Side-chain swaps in a nanobody against an outer membrane beta-barrel

A binder at this site has to cover greasy strands and loops while also accommodating the acidic side chains scattered among them. Nonpolar groups prefer to be buried, but burying a carboxylate without a partner is costly. The target is an outer membrane beta-barrel protein from Alcanivoracaceae, and the binder is a 116-residue nanobody. All structures and effects described here are computed by a model, not measured.

Target sequence: MNKKTLISLLALGLTGPAWATEGHSQMGGFFGLKAGQMMVDAVDDGIGMDFDDSTNIGFYTGYVGESGLGFEIEYTQPTSKAGTGVPSVDYELTTIAAYGTFRSDGNVYLKGKAGLLREEVKVSGPGGSFSDRDSGLSVGAGLGFMLGRSRLEVEFTIIESDVNYLSVGFIF

Starting nanobody: QVQLVESGGGLVQPRGSLRLSCAASGFTVKDYMMSWYRQAPGKEREMVSTIASGDGSTNYSDSVKGRFTISRDNAKNTVYLHMNSLKPEDTAVYYCNAFKLGYNPWGQGTQVTVSS

Numbering runs sequentially along each chain and follows no antibody scheme. Every swap is in the binder, and each variant is compared with the incumbent, the best design so far.

The first variant swaps S to P at position 53 in CDR2, where serine hydrogen-bonds to target D132 through both backbone and side chain. It ranks far worse. Proline only grazes D132. With neither a hydroxyl nor a backbone NH, it has nothing to donate to the carboxylate, which probably explains the drop.

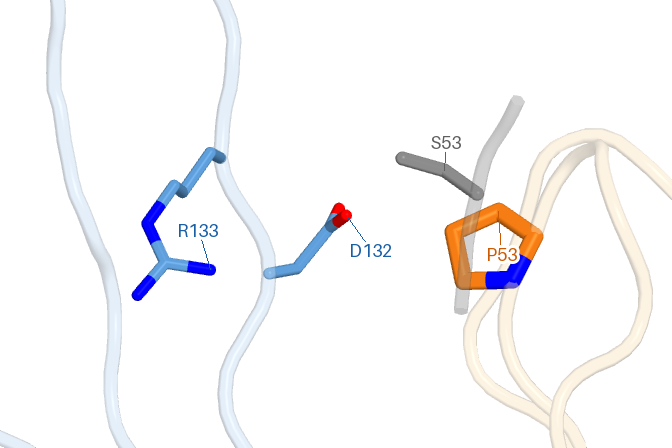
S to P at position 53 near target D132 and R133, with the old side chain gray, the new one orange and target residues blue. These views use one predicted model apiece and draw its polar contacts as dashes; the text follows the consensus of the predictions, so the two can differ.

In CDR3, G102 makes a backbone hydrogen bond with target V43. With G to R at position 102, computed binding goes down. Arginine forms a salt bridge with target D162, but the V43 bond disappears, as does the backbone bond between binder M47 and target P126. The charge pair apparently cannot repay those losses.

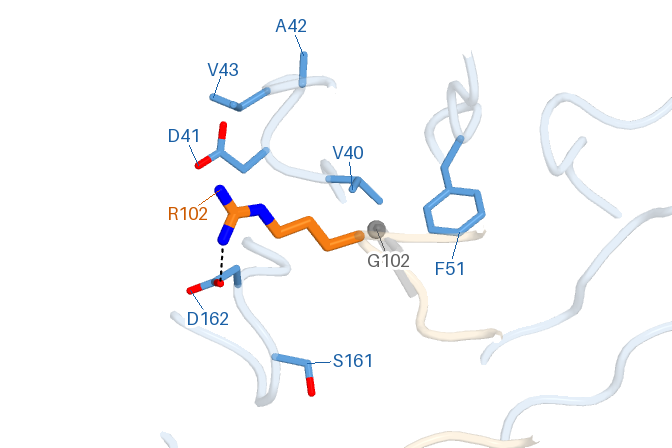
G to R at position 102, with target V43, F51 and D162.

The next variant pairs N to M at position 59 in CDR2, which touches target F130, with F to W at position 99 in CDR3, which rests against target F51, V121 and V123. The predicted effect is strongly negative. Tryptophan keeps the same partners and methionine spreads along target G127 to F130, but the nanobody settles differently. Added bulk may disturb the fit, though neither swap can be singled out.

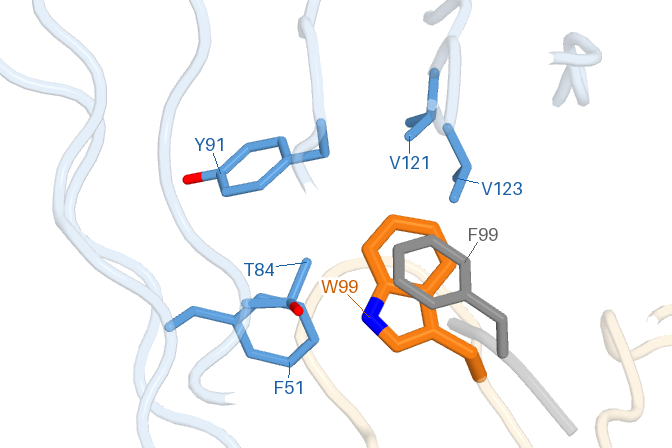
F to W at position 99, with target F51, V121 and V123.

Binder L101 in CDR3 fills a hydrophobic patch made of target F51, Y91, L93, V121 and V163. Swapping L to A at position 101 is expected to hurt. Alanine reaches only L93, and binder G102 and Y103 lose their hydrogen bonds to target V43 and D45. The cost may lie in how the neighboring loop sits as well as in the lost surface.

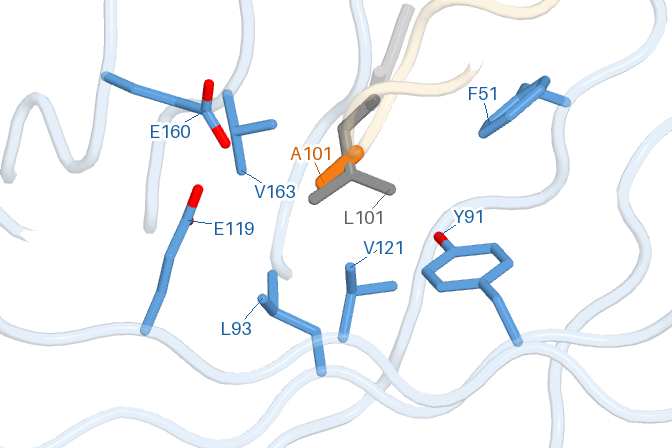
L to A at position 101, with target F51, Y91, L93, V121 and V163.

G to M at position 102 comes together with Y to I at position 103. The glycine bonds to target V43, while the tyrosine lies against target V43, D45 and I47 and hydrogen-bonds to D45. This variant is far less likely to bind, by the model. It cannot be placed reliably on the target, so there are no contacts to interpret.

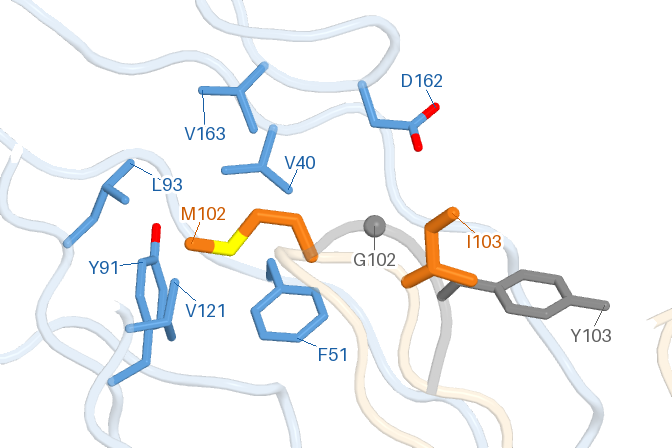
G to M at position 102 and Y to I at position 103, with target V40, F51 and D162.

Another pair is Y to D at position 32 in CDR1 and S to Y at position 53. The original tyrosine just brushes target D132, the serine's hydrogen-bond partner. Computed binding falls sharply, and the model finds no trustworthy arrangement. An acid near D132 and the loss of the small serine are both plausible causes.

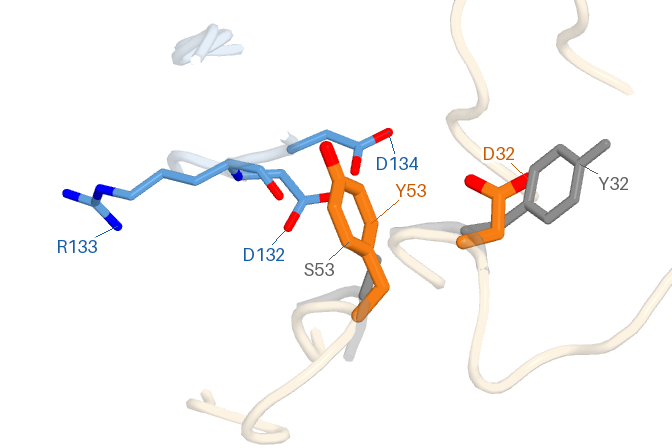
Y to D at position 32 and S to Y at position 53, laid onto the incumbent's pose near target D132, R133 and D134.

Y to L at position 103, on its own, replaces the ring that meets target V43, D45 and I47. The variant ranks about the same, so the incumbent stays. Leucine touches only D45 and makes no hydrogen bond, suggesting that the tyrosine's contacts contribute little.

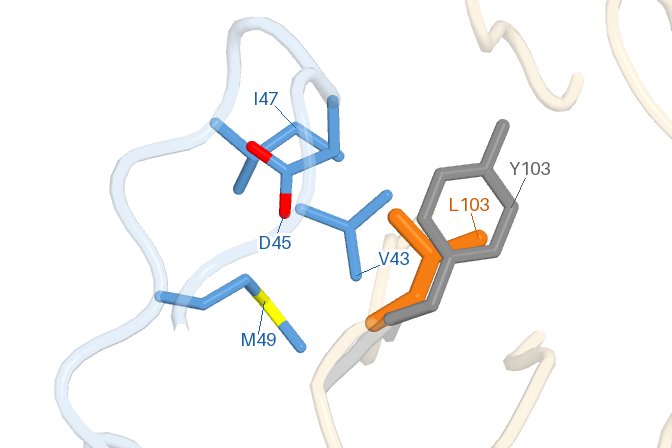
Y to L at position 103, with target V43, D45 and I47.

G to S at position 102 puts a small polar side chain on the residue that bonds to target V43. The predicted effect is negative. Serine hydrogen-bonds to target D162, but the V43 bond is gone again. Since small and large side chains both do this, the loop may need a backbone shape that glycine adopts most easily.

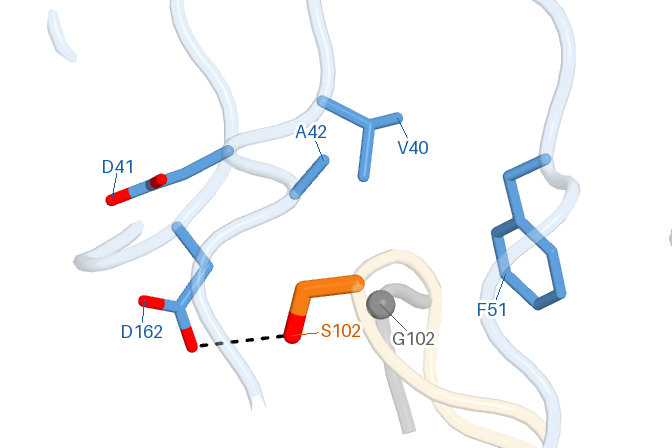
G to S at position 102, with target D41, A42 and D162.

S to W at position 53 sets a large ring where the hydroxyl bonds to target D132. This is expected to hurt badly. Tryptophan keeps the backbone bond and leans against D132, but the side-chain bond is lost. The hydroxyl, serine's small size, or both seem to matter.

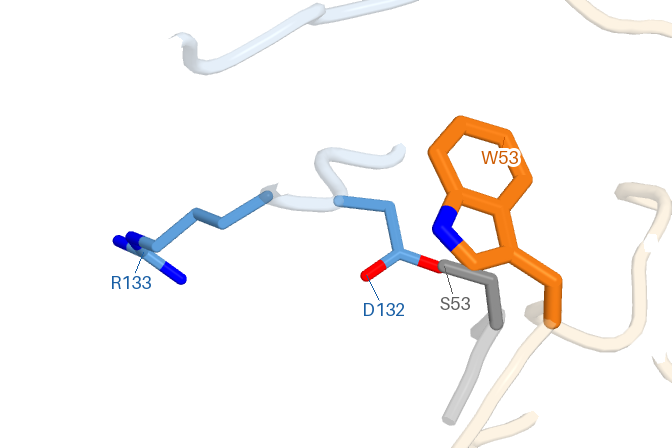
S to W at position 53, with target D132 and R133.

The following variant combines Y to R at position 32, at the fringe of target D132, with G to N at position 102, the partner of target V43. It ranks worse. Arginine still hardly reaches D132, asparagine touches target D162 in place of the V43 bond, and the binder moves on the barrel. This fits a need for glycine, although the swaps are not separated.

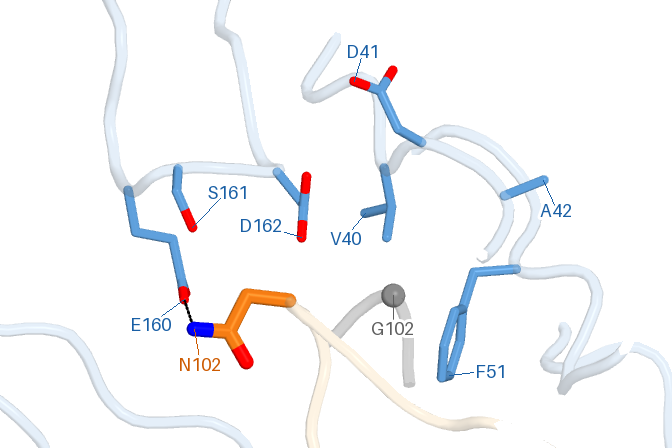
G to N at position 102, with target D41, E160 and D162.

N to K at position 59, beside target F130, is tried with L to R at position 101, in the hydrophobic patch. The variant is less likely to bind, by the model. Lysine stays against F130, and arginine forms salt bridges with target E119 and E160. However, it leaves most of the patch, and binder G102 loses its bond to target V43, which may outweigh the new charge pairs.

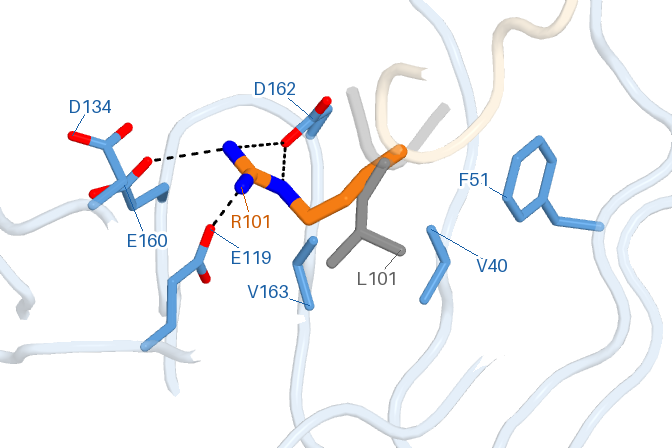
L to R at position 101, with target E119, E160 and V163.

L to P at position 101 exchanges the leucine lying against target F51, Y91, L93, V121 and V163 for a compact ring. Computed binding goes up, and this variant becomes the incumbent. Proline touches only V121, and binder Y103 loses its hold on target D45 and I47, so contacts do not explain the gain. Unlike the alanine and arginine variants, this one keeps the bond from binder G102 to target V43. Proline may stiffen the loop in a suitable shape.

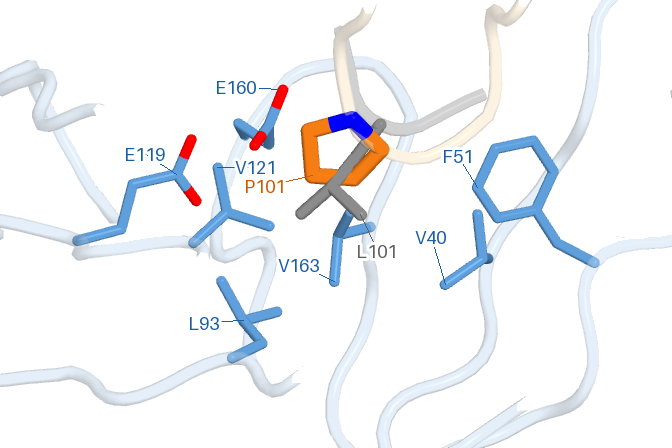
L to P at position 101, with target F51, L93 and V121.

On this background, G to L at position 102 joins N to Y at position 104 in CDR3. Glycine still bonds to target V43, and asparagine touches target F51. The variant ranks far worse and has no dependable placement. Losing glycine is a likely contributor, but the tyrosine's share is unknown.

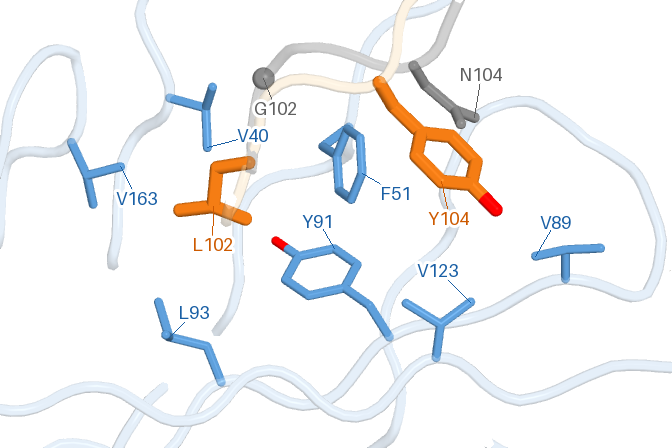
G to L at position 102 and N to Y at position 104, with target F51, V89 and Y91.

Next come T to S at position 50 in CDR2, against target F130, and Y to R at position 103, where tyrosine now touches only target V43. The predicted effect is positive, and both swaps enter the incumbent. Arginine keeps the V43 contact and adds a salt bridge to target D162, reaching that acid with binder G102 intact. Serine stays on F130, while binder M33, S35 and M47 gain contacts with target S131, F130 and G128, respectively. Either the charge pair or a closer fit along this strand could be responsible.

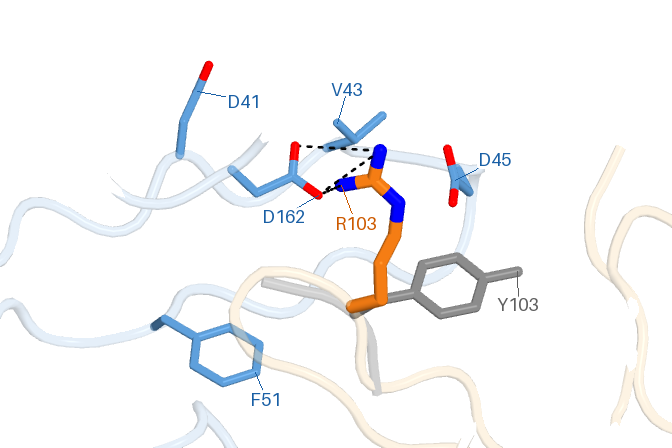
Y to R at position 103, with target V43, D45 and D162.

N to F at position 104 replaces the small amide beside target F51. The variant ranks better and takes over as incumbent. Phenylalanine keeps F51 and extends to target T84, V86 and V89. A nonpolar ring probably suits this largely greasy surface better than an amide, which must shed water to sit there.

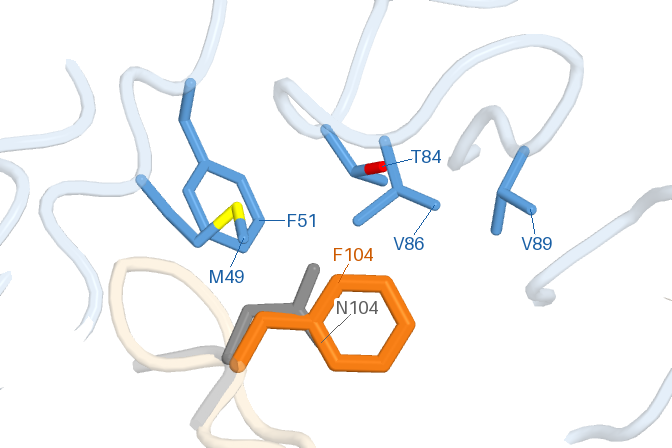
N to F at position 104, with target F51, T84, V86 and V89.

M to I at position 33 in CDR1 is paired with S to T at position 50, restoring the original threonine. Methionine spans target V123, F130, S131 and D132, and serine touches F130. Computed binding drops steeply. Isoleucine keeps only F130 and D132, threonine stays on F130, and binder M47 loses target V123, S124 and G125. These branched side chains may crowd the strands, but their separate effects are unknown.

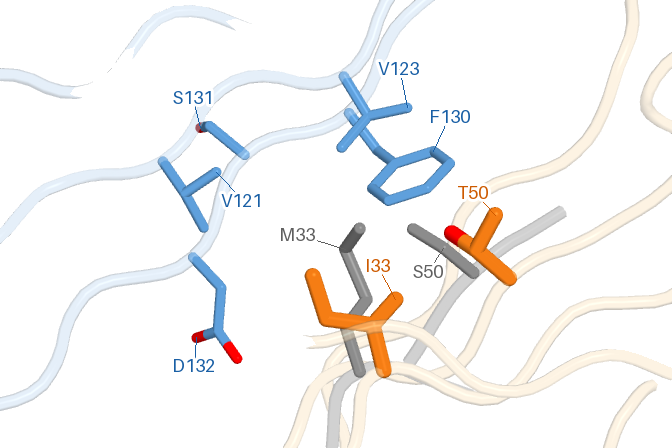
M to I at position 33 and S to T at position 50, with target V123, F130, S131 and D132.

F to I at position 99 removes the ring that lies against target F51, V121 and V123. The variant is much less likely to bind, by the model. Isoleucine reaches only V123, binder G102 loses its bond to target V43, and binder F104 loses target V86. The phenyl ring appears to fill this space and support the rest of CDR3.

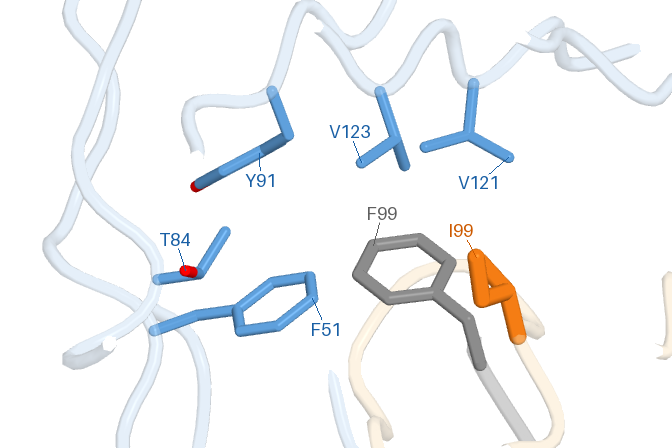
F to I at position 99, with target F51, V121 and V123.

The best design carries T to S at position 50, L to P at position 101, Y to R at position 103 and N to F at position 104. It ranks far better than the start, and its predicted interface is confident.

Final sequence: QVQLVESGGGLVQPRGSLRLSCAASGFTVKDYMMSWYRQAPGKEREMVSSIASGDGSTNYSDSVKGRFTISRDNAKNTVYLHMNSLKPEDTAVYYCNAFKPGRFPWGQGTQVTVSS

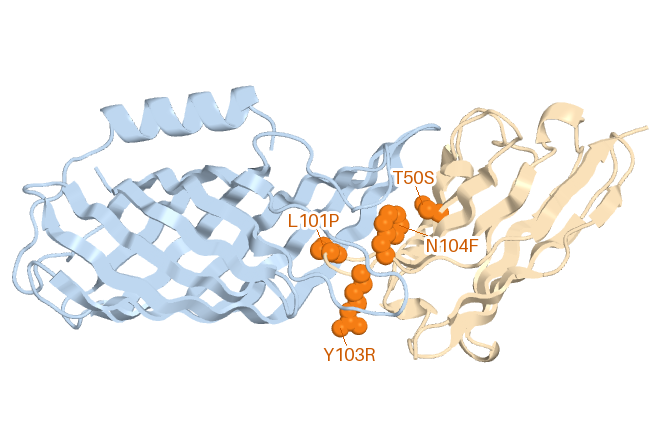
The final complex, with the target pale blue, the binder pale orange and the side chains that differ from the start as orange spheres.

For this target, the predictions favor nonpolar coverage anchored by well-placed polar bonds. In the binder's CDR3, that means phenylalanine at 99 against target F51, V121 and V123, and another at 104 against target F51, T84, V86 and V89. Between them, proline at 101 likely sets the loop's shape, glycine at 102 bonds to the backbone of target V43, and arginine at 103 pairs with target D162. Elsewhere, binder S53 supplies a small hydrogen-bond donor for target D132, while flexible M33 and M47 and small S50 fit around target F130. Support for positions 33, 50 and 103 comes from paired swaps, and M47 is never varied.

The predictions discourage any side chain at 102, proline or large rings at 53, and isoleucine at 99. They also argue against gaining a salt bridge at the expense of the backbone bond to target V43.